Reading a minibinder interface on a Fusobacterium dinitrogenase iron-molybdenum cofactor protein

The target is a dinitrogenase iron-molybdenum cofactor protein from Fusobacterium, or possibly one domain of it, and the binder is a helical miniprotein of 70 residues.

Target sequence: MNNEILRVGFPTNDEVTVEEHFGHCEKFAVFSIKDGEIVNKEILVAPEHAPGVFPRFIADNNINVVITGGMGQRAIDLIKGNGGEVILGAQGNIEDILKIYLEGELYSKGSACAHHHHDHE

Starting design: SSFEEEKRRIDAYIKRRLAPVRAERALYALVRELEREIEGYGPKAKKHALGVLMDEADDAMILIEELRNN

Predicted starting complex, target first:
Amino acid sequence: MNNEILRVGFPTNDEVTVEEHFGHCEKFAVFSIKDGEIVNKEILVAPEHAPGVFPRFIADNNINVVITGGMGQRAIDLIKGNGGEVILGAQGNIEDILKIYLEGELYSKGSACAHHHHDHE
Amino acid sequence: SSFEEEKRRIDAYIKRRLAPVRAERALYALVRELEREIEGYGPKAKKHALGVLMDEADDAMILIEELRNN
């Protein structure tokens, strides 16, 4: 029997849209995936931020995939080094993004640590 | 002199062992200082600046931990 669960996490403040910055959010929406299907959704309260806390939070909560607007390069490397996946450049509705990811069509874009560009112009 | 060479080795070793501690302390102090400054930004700029600050602070802490372990 296959018991493997993939946990896909999104930084969020409103539980609906993904946040631009991984390291500064109020919550994480975490979806448990089994055999390509969503089997659970939970909202985790993000820890109070201090240097290094958010990357540790990802590991402590067994989040295998992080989908976000942006993340620092060393945090990306740490997550990937632990066997995880990071997808950057995400914006908009979390469940729409998750559907695209599960269909195999979601691709990372944008630069790690390139936090000087955003759509507020 | 071989003692002068030994002095240089000792100095370098101590600085290497203390550098991560000093860097971590400086990082925490700087993050707190910047958070206070950012409190005065407009709402959109504040959200952006805090996001950048926290992402960069995470990366800095990861580097410090790598240095501590070497």

All structures here are modeled, so read every effect on binding as a prediction, not a measurement.

The starting design lays its third helix across a site made mostly of target loops. At one end, binder K47 forms a salt bridge with target E19, while binder L50 and M54 lean on target H24. In the middle, binder D55 and D58 hydrogen bond to the backbone of target G23 and G52, respectively, and binder D59 bonds to the backbone of target Q73, R74 and A75. Binder A57 and M61 gather around target P51, joined by L27 and Y28 from helix 2. At the far end, binder I62 and L63 rest against target R74, which also pairs with binder E66. Every swap below is in the binder, and each design is built from and compared with the best design so far.

1. A57Q is predicted to be deleterious. The alanine, on helix 3, sits against target P51, and with glutamine the binder has no reliable placement. A longer, polar side chain may not fit a space that suits a methyl group. The starting design stays.

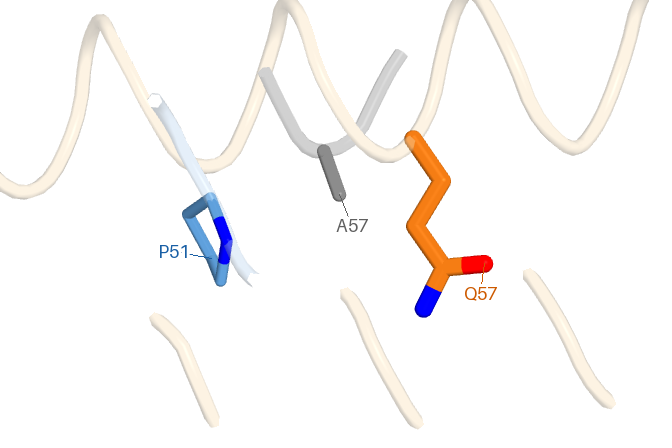
Binder swap A57Q beside target P51, with the old side chain in gray, the new one in orange and target residues in blue. Only one of the repeated predictions is pictured each time, with dashes for its possible hydrogen bonds; the text counts only contacts that most of the models share.

2. E56I is expected to reduce affinity. This helix 3 glutamate makes no lasting contact with the target, yet the isoleucine version cannot be positioned with confidence. No lost contact explains the result, and E56 is kept.

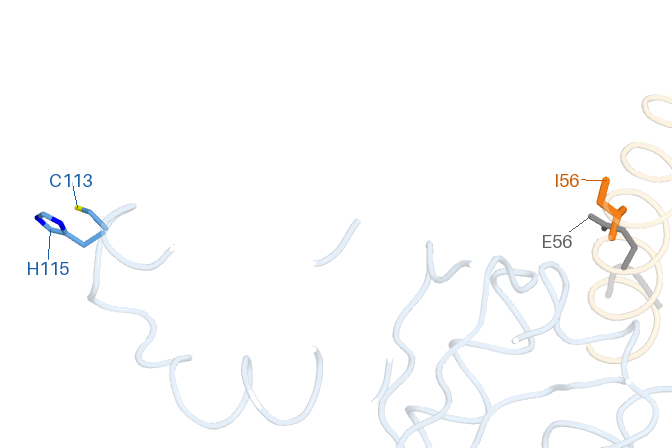
Binder swap E56I, shown with target C113 and H115.

3. D58M/D59Y/E66Q is predicted to be deleterious. The swaps replace the acids that bond to the target backbone at G52 and Q73 through A75, along with the salt bridge partner of target R74. No clear binding mode emerges. Losing polar anchors is a plausible cause, but the blame cannot be assigned to any one swap.

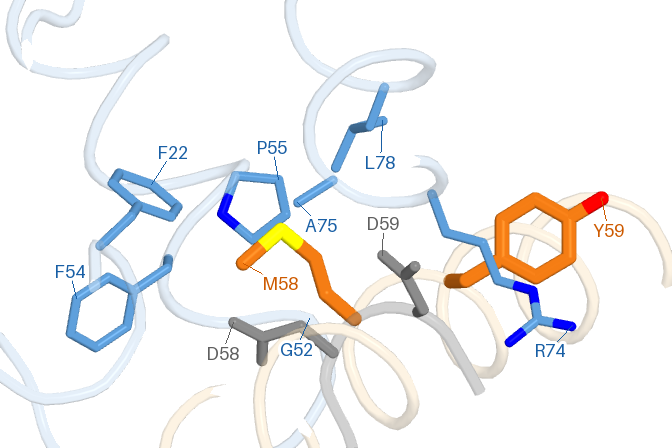
Binder swaps D58M and D59Y among target residues including G52, P55, R74 and A75.

4. M61S is expected to enhance affinity greatly. Methionine at this helix 3 position touches target P51 and G52, whereas serine reaches only P51. Binder I62 also loses contact with target P55. The shorter side chain might let this particular sequence settle more comfortably against the loop, though the contacts alone do not explain the gain. This becomes the best design so far.

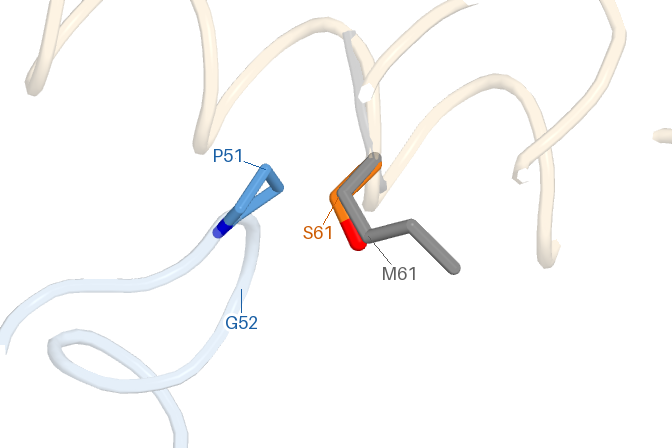
Binder swap M61S next to target P51 and G52.

5. K47L is predicted to be strongly deleterious. Leucine cannot replace the lysine's salt bridge with target E19, and the binder's placement becomes uncertain. The charge pair probably helps hold this end of helix 3 in register, and K47 stays.

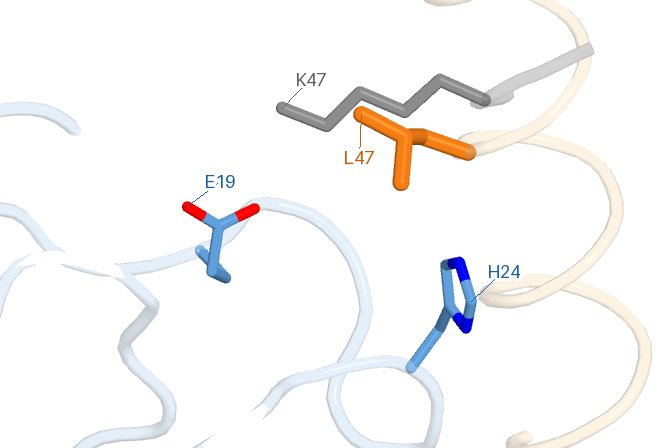
Binder swap K47L with target E19 and H24.

6. For D55H/S61Q/L63R, the expectation is reduced affinity. Binder H55 trades the aspartate's bond to target G23 for bonds to the backbone of target F22 and G70, and nestles against target H21, G70 and M71. Binder Q61 reaches target G52 as well as P51, and binder M54 picks up target A50. Binder R63 still touches target R74, but now brings a positive charge beside another. That repulsion could outweigh the added contacts, although the swaps are not tested separately. None is carried forward.

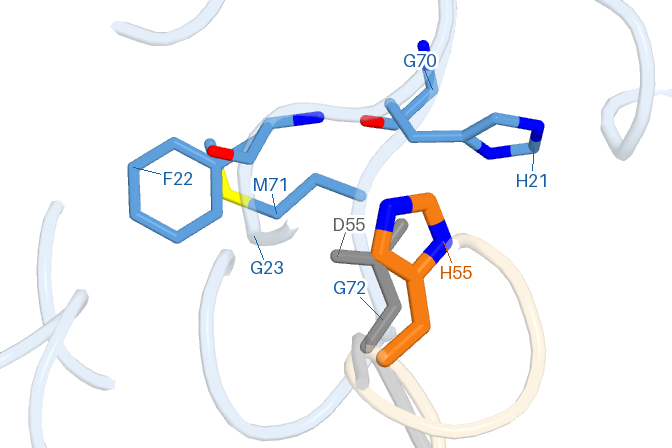
Binder swap D55H with target H21, F22, G23, G70, M71 and G72.

7. D58T is predicted to be beneficial. In the best design so far, the aspartate hydrogen bonds to target H49 and the G52 backbone and touches P55. Threonine gives up H49, keeps the rest and also packs against G52, while binder M54 gains contact with target A50. A compact side chain with a hydroxyl and a methyl seems to suit this glycine- and proline-rich patch, perhaps because it bonds without burying a charge. The best design so far now carries D58T/M61S.

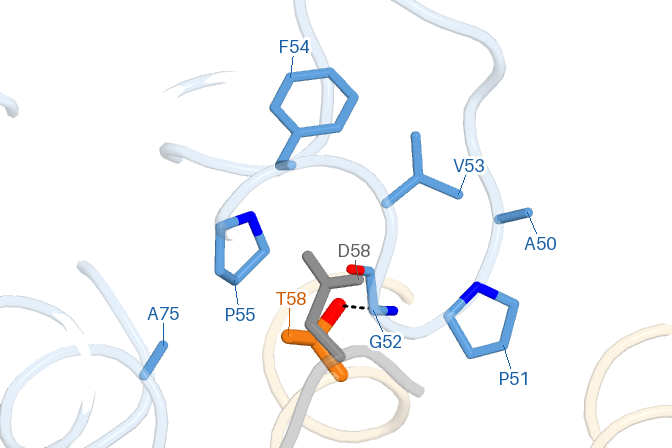
Binder swap D58T beside the target stretch from A50 to P55, with target A75.

8. A23R is expected to reduce affinity sharply. The alanine lies in a binder loop with no persistent target contact, and the arginine version yields no dependable arrangement of the complex. The contacts offer no explanation, and the design is set aside.

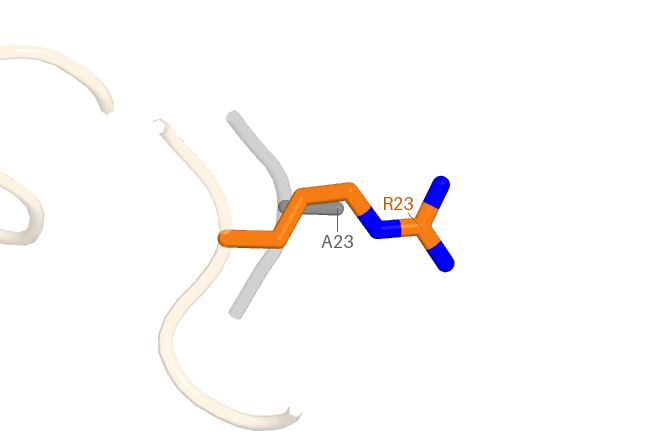
Binder swap A23R, with no target residue near enough to draw.

9. S61M is predicted to be strongly deleterious. Returning to methionine keeps the contact with target P51 and restores the one with G52. The result agrees with design 4, now with binder T58 present, and shows that touching more of the target need not improve a design. Serine stays in the best design so far.

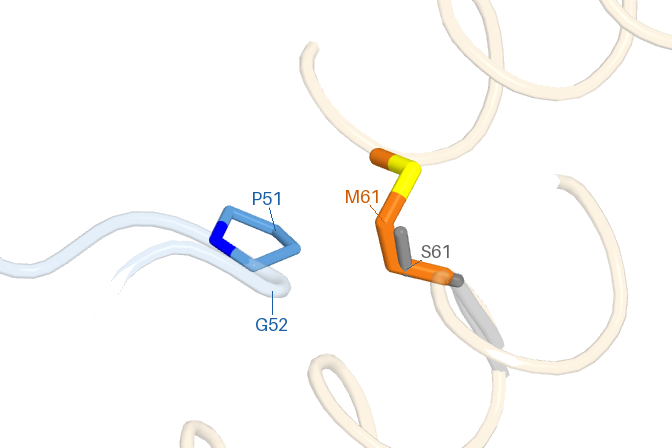
Binder swap S61M with target P51 and G52.

10. With G42P, affinity is expected to fall substantially. Neither residue at this binder loop position holds a target contact, and binder S61 even gains a hydrogen bond to the backbone of target G52. Proline permits far fewer backbone angles than glycine, so it may strain the turn leading into helix 3. The glycine is retained.

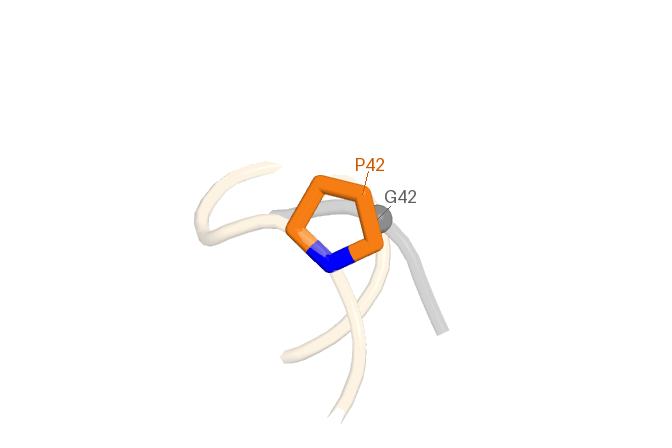
Binder swap G42P, with no target residue within drawing range.

11. R8E/L50A/D55E is predicted to be highly deleterious. Binder R8, on helix 1, has no stable target contact, but L50 leans on target H24 and D55 bonds to the backbone of target G23. The altered binder has no well-defined position. Alanine may leave too little packing, glutamate may overreach at 55, or the charge reversal may disturb the fold; this design cannot distinguish them.

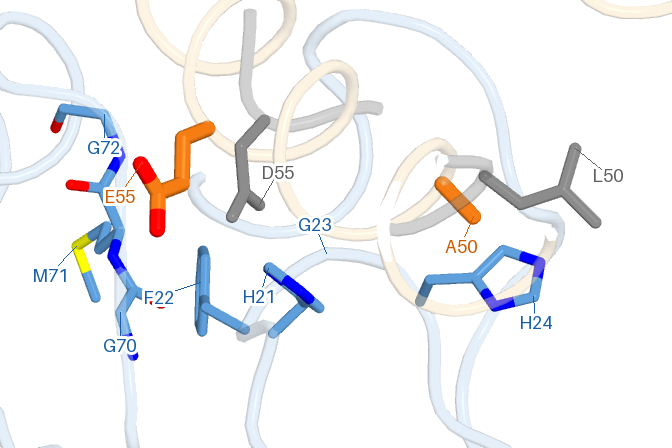
Binder swaps D55E and L50A near target H21 through H24 and G70 through G72.

12. D11S is expected to reduce affinity markedly. This helix 1 position makes no consistent target contact as either aspartate or serine, so the interface does not account for the drop. The best design so far is unchanged.

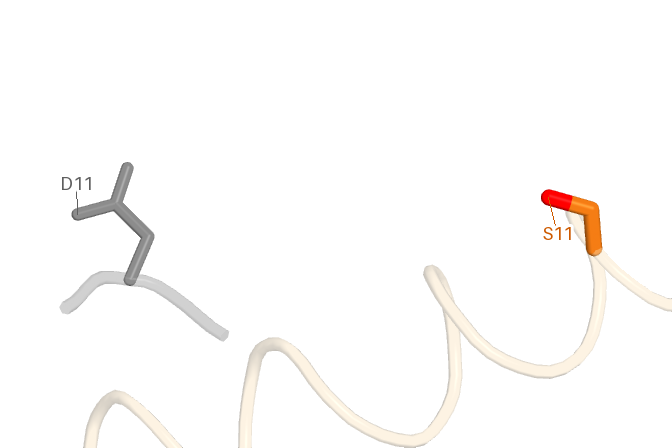
Binder swap D11S, with no target residue close enough to show.

13. S61L comes out as strongly deleterious in the prediction. Leucine touches target P51 just as serine does, but binder L27 loses its own contact with that proline. The branched side chain may crowd helix 2 away from the patch it shares with helix 3. The swap is dropped.

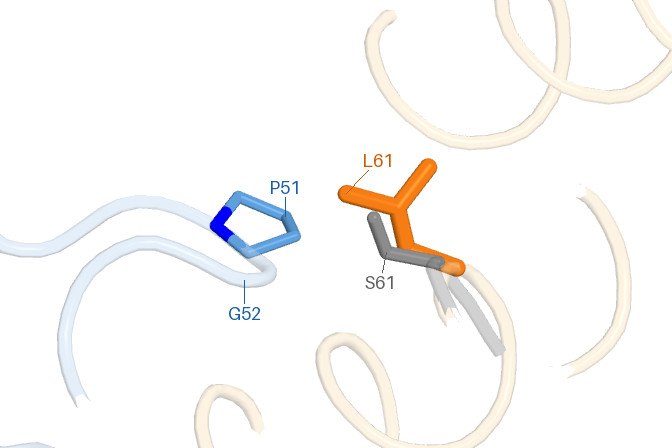
Binder swap S61L alongside target P51 and G52.

14. D55N is expected to reduce affinity by a wide margin. The aspartate hydrogen bonds to the backbone of target G23, and the similarly sized asparagine leaves the binder without a convincing placement. This suggests that the site wants the carboxylate itself, a stronger acceptor for backbone NH groups than a neutral amide. D55 remains.

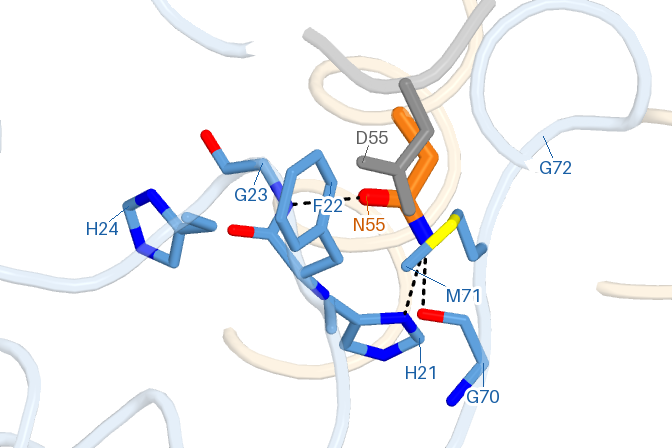
Binder swap D55N amid target H21 through H24 and G70 through G72.

15. V52E is predicted to be strongly deleterious. The helix 3 valine only grazes target H21. Glutamate makes fuller contact there, but binder M54 loses its packing against target H24. The new contact may come at the cost of shifting the helix off a more useful one, and valine is kept.

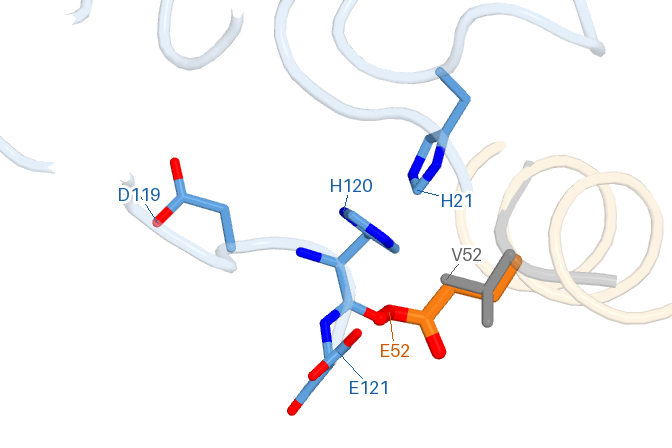
Binder swap V52E with target H21, D119, H120 and E121.

16. D11S/A23R/S61M is predicted to be beneficial. Binder S11 and R23 make no sustained target contact, M61 touches target G52 in addition to P51, and binder M54 loses target G23. Each swap alone is predicted to be strongly deleterious on the same background (designs 8, 9 and 12), so the gain belongs to the combination, and the contacts do not reveal why. All three join T58 in the best design so far.

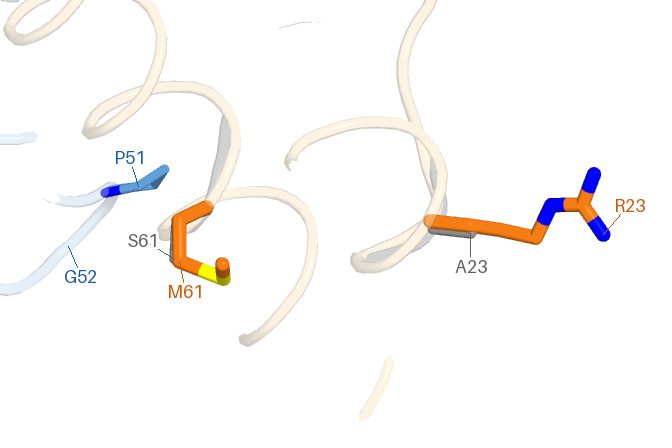
Binder swaps S61M and A23R, with target P51 and G52.

17. D59L is expected to reduce affinity severely. The aspartate fits against target G72 and R74 and bonds to the backbone of Q73, R74 and A75, probably capping the exposed NH groups at the start of that target helix. A leucine side chain cannot accept such bonds, and no trustworthy binding mode remains. D59 stays.

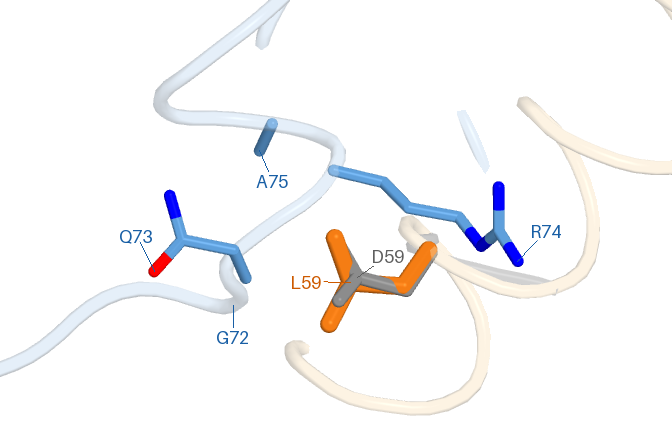
Binder swap D59L facing target G72, Q73, R74 and A75.

18. For G51Y, the predicted effect is strongly deleterious. This helix 3 glycine just brushes target H21 and H24, and with tyrosine the modeled binder fails to settle on the target. The helix likely passes too close to the histidines to admit an aromatic ring, and glycine is retained.

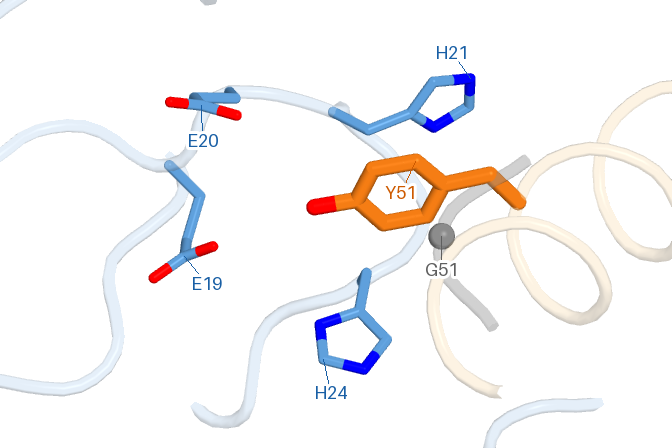
Binder swap G51Y near target E19, E20, H21 and H24.

The best design overall is design 16, which is expected to enhance affinity greatly over the start. With position 61 back to methionine, its net swaps are D11S/A23R/D58T. Its modeled interface is confident, and also includes a salt bridge from binder K7 to target E20 and a hydrogen bond from binder H48 to target H21.

Final design: SSFEEEKRRISAYIKRRLAPVRRERALYALVRELEREIEGYGPKAKKHALGVLMDEATDAMILIEELRNN

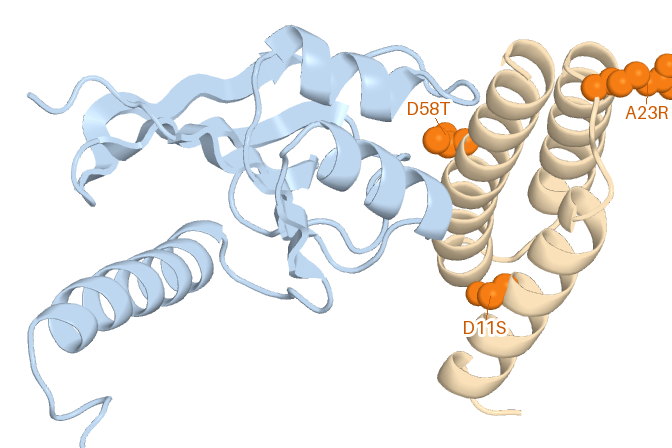
The whole final complex, with the target in pale blue, the binder in pale orange and side chains that differ from the start as orange spheres.

So what does this target want? The predictions favor a helix that offers short polar side chains to exposed target backbone: aspartate at binder 55 for target G23, aspartate at 59 for target Q73 through A75, and threonine at 58 for target G52. They also favor lysine at binder 47, opposite target E19. Around these anchors, the best design keeps binder L50 and M54 on target H24, binder L27, Y28 and a small A57 around target P51, and binder I62, L63 and E66 at target R74, though most of these are never varied alone.

Binder position 61 depends on context: serine is favored with D11 and A23, while methionine does well together with S11 and R23. The predictions argue against bulk at binder 51 or 57, leucine at 61, glutamate at 52, isoleucine at 56, proline at 42, and removing the charge at 47, 55 or 59. A positive charge beside target R74 is also suspect, although it appears only in combination with other swaps.